Mutating a nanobody against galactoside O-acetyltransferase

A tryptophan in a loop of bacterial galactoside O-acetyltransferase marks the site this nanobody faces, with both nonpolar and charged residues around it.

Target sequence: MGLNCRVNGPLKIGNDVMIGPDVMIFTQNHKHDRLDIPMRLQTDPKRPVVIEDDVWIGARVIVLPGVTIHKGAIVGAGAVVTKDVPEYAIVGGNPAKVIKYRDGRKV

Starting nanobody: QVQLQESGGGLVMTGGSLRLSCAVSGRISDDYVFAWFRQAPGKEREFVSGMSWDLGATYSADSVKDRFTISRDKTKNTVYLQMNSLKPEDTAVYYCAANELDLKFKLPKPSKYAYWGQGTQVTVSS

This is the structural model for those sequences.
């Protein structure tokens, strides 16, 4: 885990995972569907993040609740991961999109 | 095919800084990964820091992650290692290495790299 990595809630990390500095991983959002009580008193269930084997996460990446980053994926620096990352995918941007696959699949 | 040439090594006092350069010749595709390895006398070659060429993803060994920063300049086809707060245990020959990403590539494993420079000596004195 890199410098200043912040993890809030349940996280499963596989083998040979490389995480760059300043990565933030979130497992919970506050609910906001009740207007008669403050948002801080409305909580969602925790949504675990799963990072499978051989994943490489670049610096300053943000991972949102409930995301699975599948085996062999690479997340480019500064990406915001809002959805699952497919096996062997290379993703980047905000929100992160698949740029290519390490195994030659078409995007 | 790429060829790699390191420079910037030398003698430095404990606490000092050096910046290593790895000049890359040949065509660099978006899939290239570059890494710095080092080898002290009598020890195995060890991973220092690596990065993807296009994506800018970086990772550094725990022993150096607070002090060393890998970067690159695409216009000069050069990879750098900024080394700060140097310690005597950082004394080693530093090598630049490269490979394209494939399904079996592992960033810290020297056997996964096809291209190597000849190395540059870094000596940190007390």

All structures here are computed, and each outcome is a prediction from scoring the modeled interface, not a measurement. Numbering is sequential along each chain and follows no antibody scheme. Residues belong to the nanobody unless marked as the target's. Each design mutates the incumbent, the best design so far.

1. What comes of serine in place of Asp31 (CDR1) and isoleucine in place of Phe105 (CDR3)? Asp31 forms a salt bridge with target Lys100, while Phe105 grazes target Arg102. Result: Predicted binding is weaker. No reliable binding arrangement emerges, and the lost charge pair is only one possible cause.

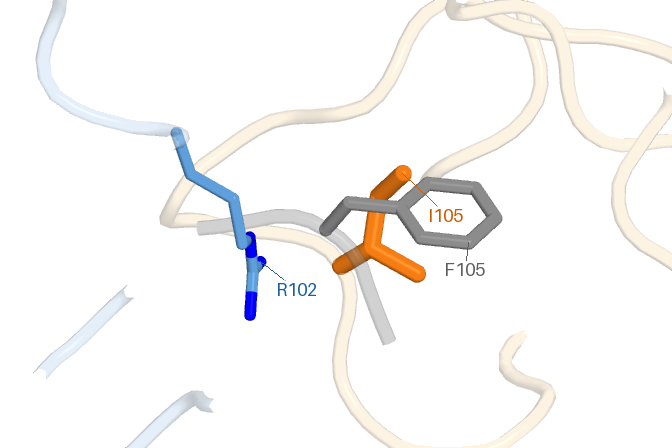
Isoleucine (new, orange) in place of Phe105 (old, gray), overlaid on the earlier pose beside target Arg102 (blue). Each close-up shows one of several predicted models, with close polar atoms joined by dashes; a bond that most other predictions lack is treated as absent in the text.

2. How about valine in place of Thr58 (CDR2) and phenylalanine in place of Leu101 (CDR3)? Thr58 makes a backbone hydrogen bond to target Trp56, and Leu101 rests against target Ile74. Result: The design is inferior by the score. Its placement is uncertain, so contacts cannot show which mutation matters.

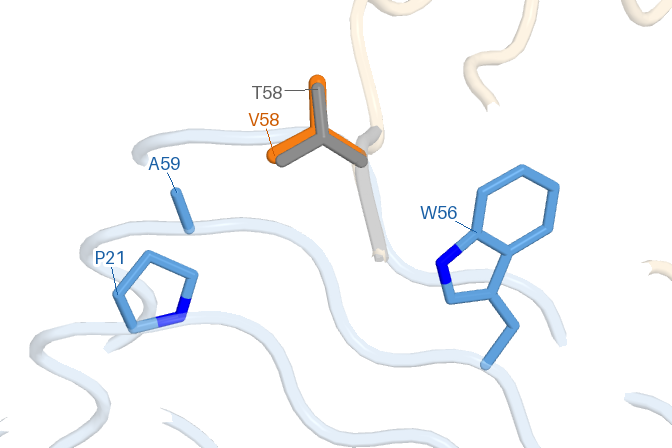
Valine in place of Thr58, with target Pro21, Trp56 and Ala59.

3. What follows from glutamine in place of Asp31 and leucine in place of Pro108 (CDR3)? Asp31 pairs with target Lys100, and Pro108 just brushes target Met18. Result: The mutations are predicted to be tolerated, and the incumbent stays. Gln31 still touches target Lys100, and Leu108 lies against target Met18. Neighboring Asp30 takes over the salt bridge, perhaps compensating for the lost charge.

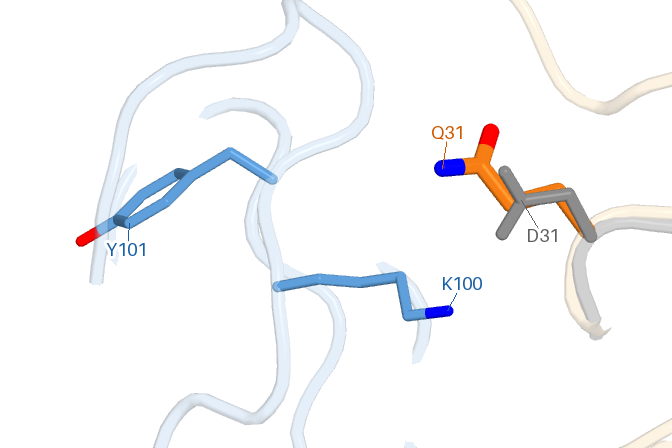
Glutamine in place of Asp31, with target Lys100 and Tyr101.

4. What happens in CDR3 with aspartate in place of Lys106 and tyrosine in place of Leu107? Lys106 forms a salt bridge with target Asp54, and Leu107 contacts target Met18 and Trp56. Result: The pair is expected to reduce affinity. There is no dependable pose. Two facing acids may repel, though the bulkier tyrosine could also contribute.

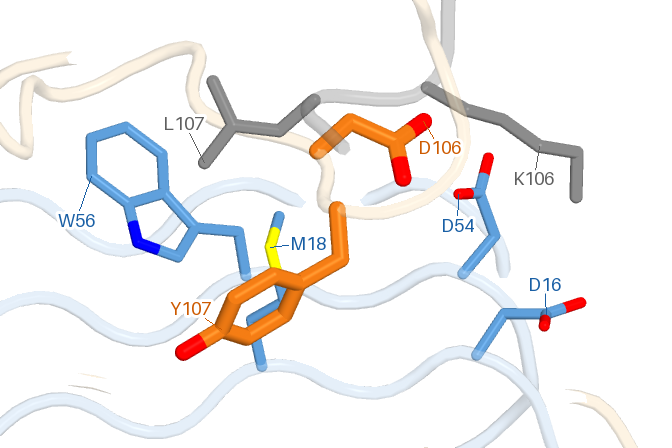
Aspartate and tyrosine in place of Lys106 and Leu107, with target Asp16, Met18, Asp54 and Trp56.

5. What does alanine in place of Leu101 do alone? The leucine leans on target Ile74. Result: This design is predicted to bind more weakly. It finds no clear placement, suggesting that a methyl group is too short to supply leucine's nonpolar contact.

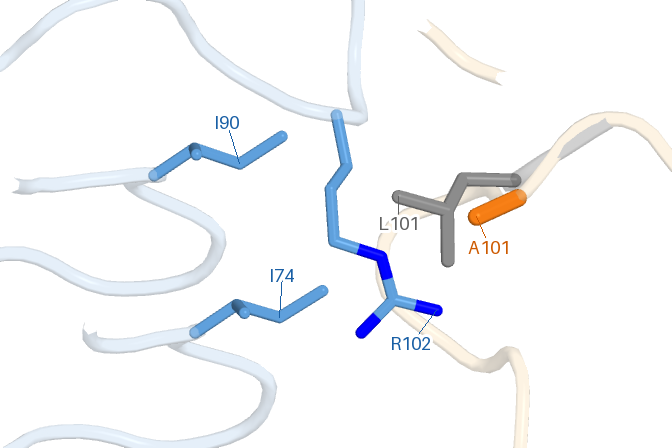
Alanine in place of Leu101, overlaid near target Ile74, Ile90 and Arg102.

6. What about tryptophan in place of Gly50 (CDR2) and tyrosine in place of Leu107? Gly50 scarcely reaches target Trp56, while Leu107 meets both that ring and target Met18. Result: Predicted binding is weaker. The pose is unresolved, and two large rings may crowd the same patch.

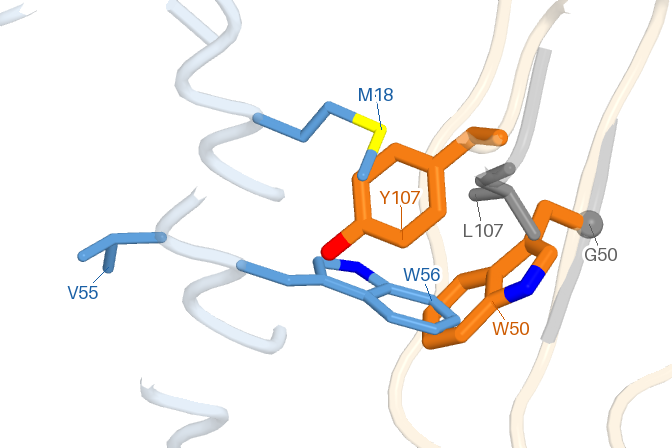
Tryptophan and tyrosine in place of Gly50 and Leu107, overlaid near target Met18 and Trp56.

7. What comes of leucine in place of Ala57 (CDR2) and glutamate in place of Leu103 (CDR3)? Ala57 touches target Trp56, and Leu103 touches target Tyr88, Arg102 and Asp103. Result: Far superior by the score, this design becomes the incumbent. Leu57 spans target Trp56, Gly58 and Gly76, plausibly filling space over the glycines, which lack side chains. Glu103 keeps contact with target Tyr88 and Asp103, while Val33 loses its packing against target Trp56. Neither mutation can be credited alone.

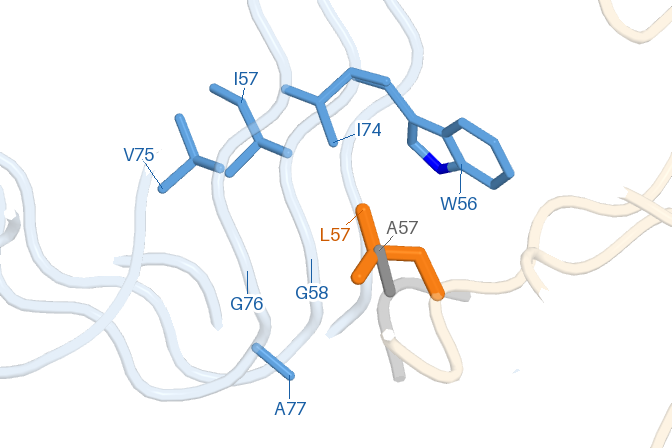
Leucine in place of Ala57, with target Trp56, Gly58 and Gly76.

8. How about leucine back in place of Glu103, with isoleucine in place of Leu107? Glu103 meets target Tyr88 and Asp103, and Leu107 meets target Met18 and Trp56. Result: Predicted binding is much weaker. Leu103 regains target Arg102 and Ile107 keeps the same partners, but Phe105 loses the backbone hydrogen bond it makes to target Arg102 in the incumbent. Either mutation might shift CDR3.

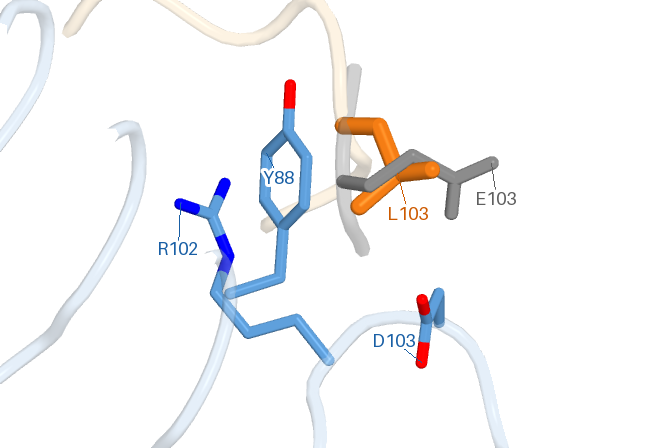
Leucine in place of Glu103, with target Tyr88, Arg102 and Asp103.

9. What does arginine in place of Asp102 (CDR3) do? The aspartate has a backbone hydrogen bond to the target's Arg102. Result: The mutation is predicted to be damaging. That bond survives, so the contacts offer no explanation, although a positive charge near the target's arginine may be unfavorable.

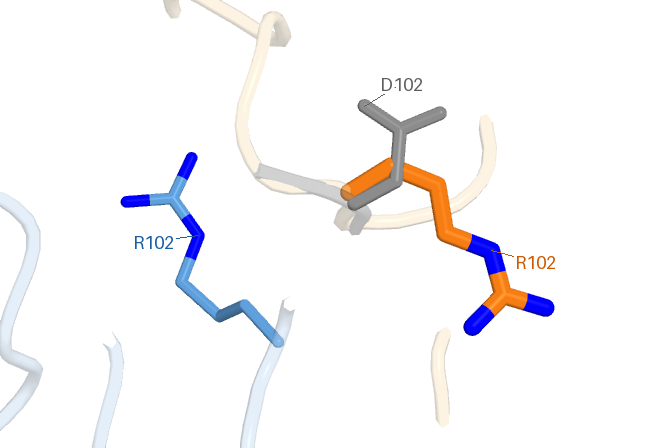
Arginine in place of nanobody Asp102, with target Arg102.

10. What follows from phenylalanine in place of Ser29 (CDR1) and serine in place of Leu57? Ser29 has no lasting target contact, whereas Leu57 covers target Trp56, Gly58 and Gly76. Result: The pair is expected to reduce affinity sharply. No trustworthy pose appears. Losing leucine's nonpolar surface seems the likelier cause.

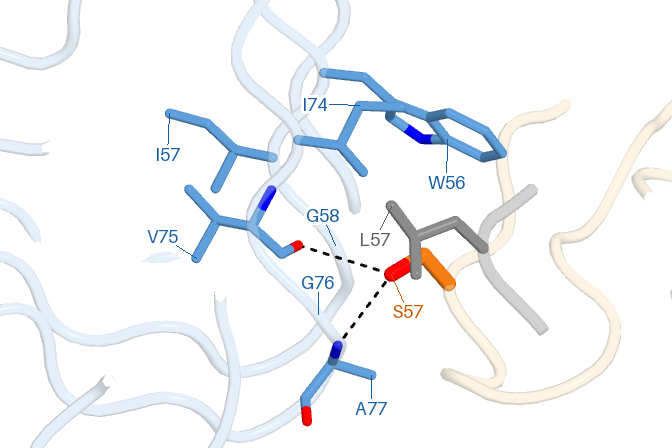
Serine in place of Leu57, with target Trp56, Gly58 and Gly76.

11. What about tryptophan in place of Leu57 and aspartate in place of Glu103? Leu57 lies over target Trp56, Gly58 and Gly76, and Glu103 reaches target Tyr88 and Asp103. Result: This design is far inferior by the score. It has no settled placement. Tryptophan may be too bulky, or aspartate too short.

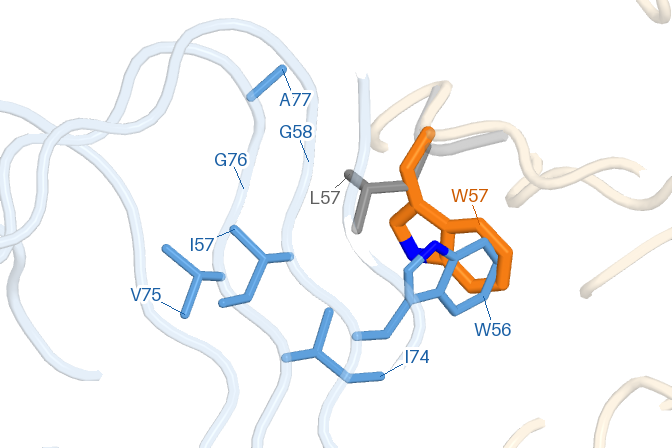
Tryptophan in place of Leu57, overlaid near target Trp56, Gly58 and Gly76.

12. What happens with glutamate in place of Leu101 and methionine in place of Leu107? Leu101 now contacts target Ile74 and Arg102, and Leu107 contacts target Met18 and Trp56. Result: The nanobody is predicted to bind far more weakly. Its pose is unreliable, but burying a charge against target Ile74 is a plausible cost.

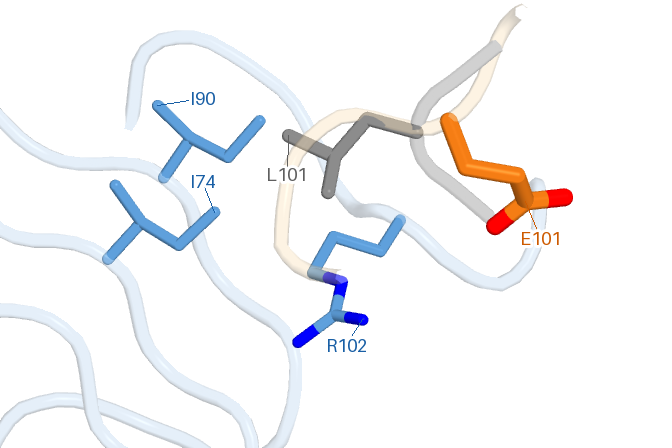
Glutamate in place of Leu101, overlaid near target Ile74, Ile90 and Arg102.

13. What does arginine in place of Lys106 do? The lysine pairs with target Asp54. Result: Predicted binding is about the same, and the incumbent keeps lysine. Arg106 preserves the salt bridge and presses against target Asp54, but sits near the like charge of target Arg102. These effects may cancel.

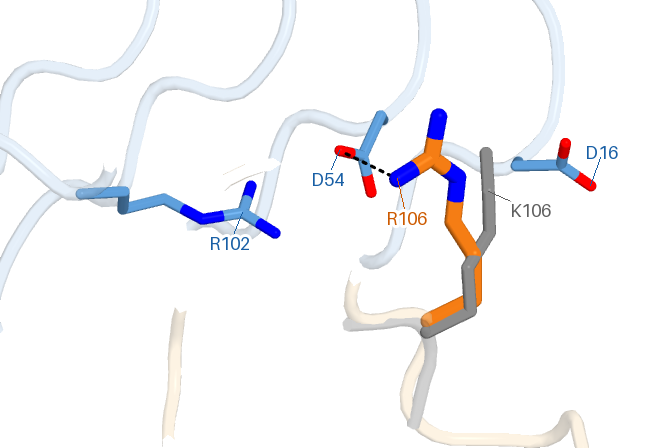
Arginine in place of Lys106, with target Asp16, Asp54 and Arg102.

14. How about isoleucine in place of Gly50 and methionine in place of Leu57? Gly50 has no consistent contact, and Leu57 covers target Trp56, Gly58 and Gly76. Result: The pair is expected to enhance affinity, and both mutations join the incumbent. Ile50 meets target Met18 and Trp56, while Met57 lies along target Trp56, Ile74, Val75 and Gly76. Added nonpolar packing from either or both probably helps.

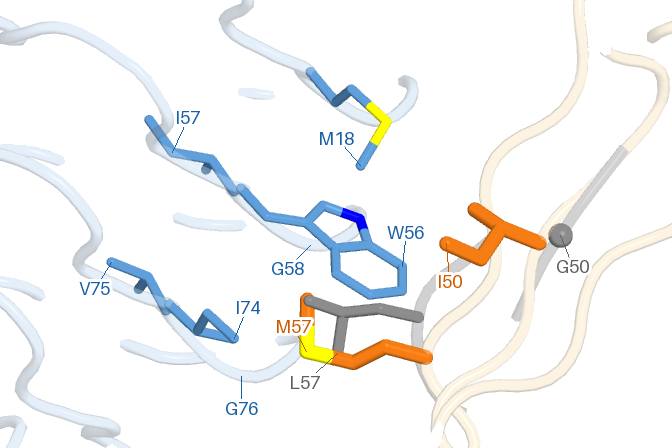
Isoleucine and methionine in place of Gly50 and Leu57, with target Met18, Trp56 and Ile74.

15. What comes of alanine in place of Val33 (CDR1) and tyrosine in place of Leu101? Val33 skims target Trp56, and Leu101 touches target Ile74 and Arg102. Result: Together they are predicted to be highly damaging. Ala33 makes no stable contact, while Tyr101 keeps both partners and adds a backbone hydrogen bond to target Arg102. These contacts do not explain so large a loss.

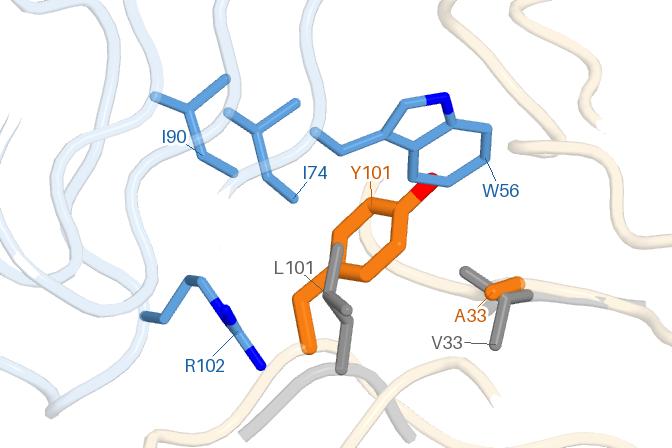
Alanine and tyrosine in place of Val33 and Leu101, with target Trp56, Ile74 and Arg102.

16. What follows from asparagine in place of Asp31 and serine in place of Met57? Asp31 pairs with target Lys100, and Met57 spans target Trp56 and Ile74 through Gly76. Result: Predicted binding is far weaker. No convincing pose remains, perhaps because a salt bridge and a broad nonpolar contact go together.

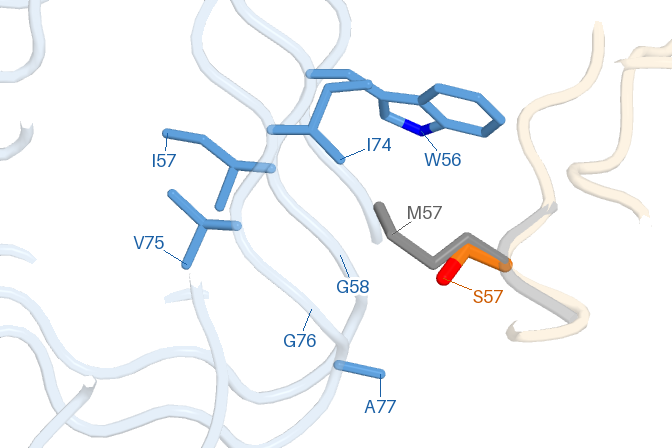
Serine in place of Met57, overlaid near target Trp56, Ile74, Val75 and Gly76.

17. What does tyrosine in place of Ser52 (CDR2) do? The serine sits against target Trp56. Result: This design is predicted to bind more tightly and becomes the incumbent. Tyr52 touches both target Trp56 and Ile90, and the nanobody's Asp54 gains a salt bridge with target Lys100. The ring's longer reach and the new charge pair likely both contribute.

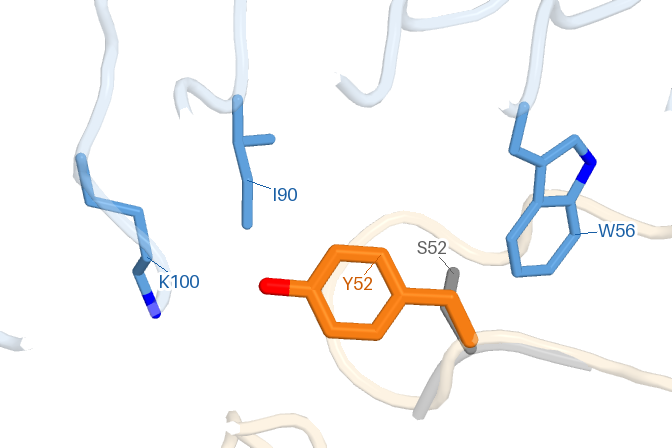
Tyrosine in place of Ser52, with target Trp56, Ile90 and Lys100.

18. What about tyrosine in place of Met57 and tryptophan in place of Leu101? Met57 contacts target Trp56 and Ile74 through Gly76, and Leu101 contacts target Ile74 and Arg102. Result: By the score, the design is far inferior. Its placement is uncertain, and rigid rings may not fit where slimmer chains do.

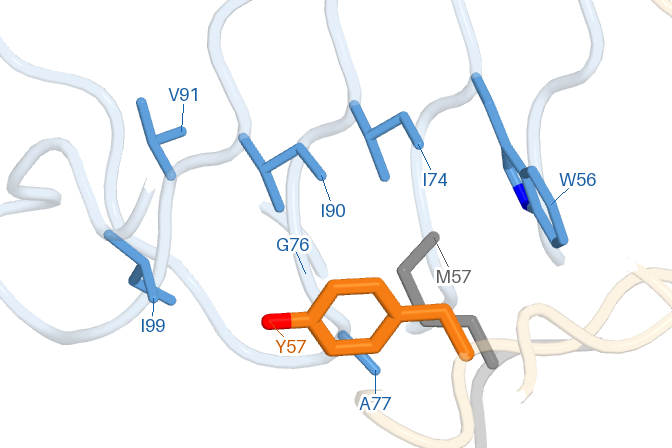
Tyrosine in place of Met57, with target Trp56, Ile74, Gly76 and Ile90.

The best overall is design 17, which carries Ile50, Tyr52, Met57 and Glu103. Its modeled interface is confident, and its predicted binding is far stronger than the starting nanobody's.

Final nanobody: QVQLQESGGGLVMTGGSLRLSCAVSGRISDDYVFAWFRQAPGKEREFVSIMYWDLGMTYSADSVKDRFTISRDKTKNTVYLQMNSLKPEDTAVYYCAANELDEKFKLPKPSKYAYWGQGTQVTVSS

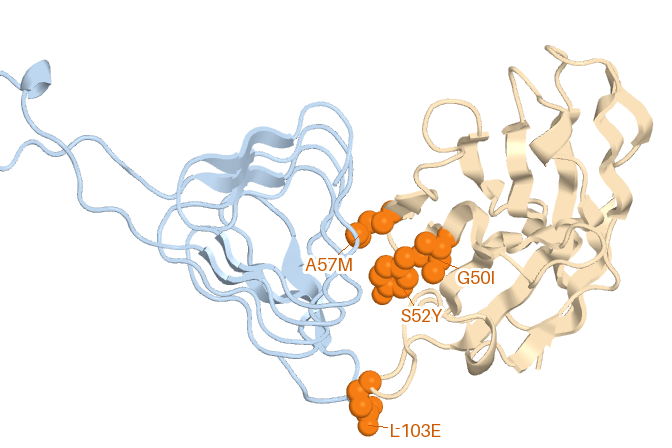
The final complex, with the target pale blue, the nanobody pale orange and the mutated side chains as orange spheres.

What does this target want from a binder? The predictions favor nonpolar packing around target Trp56 and Met18. Ile50, Tyr59 and Leu107 touch both, while the aromatic Tyr52, the only gain traced to a single mutation, links target Trp56 to target Ile90. Toward target Ile74 and Gly76, they favor medium-sized nonpolar chains: methionine or leucine at nanobody position 57, and leucine at 101.

Around this core, the favored design matches charges. Asp31 and Asp54 pair with target Lys100, Lys106 (or arginine) with target Asp54, and Lys109 with target Asp16. Asp102 and Phe105 make backbone hydrogen bonds to target Arg102, and Glu103 rests on target Tyr88.

Single mutations argue against shrinking Leu101 to alanine or putting arginine at nanobody position 102. Less certainly, because these mutations come in pairs, the predictions also favor avoiding serine at 57, aromatic rings at 57, 101 or 107, and acids at 101 or 106.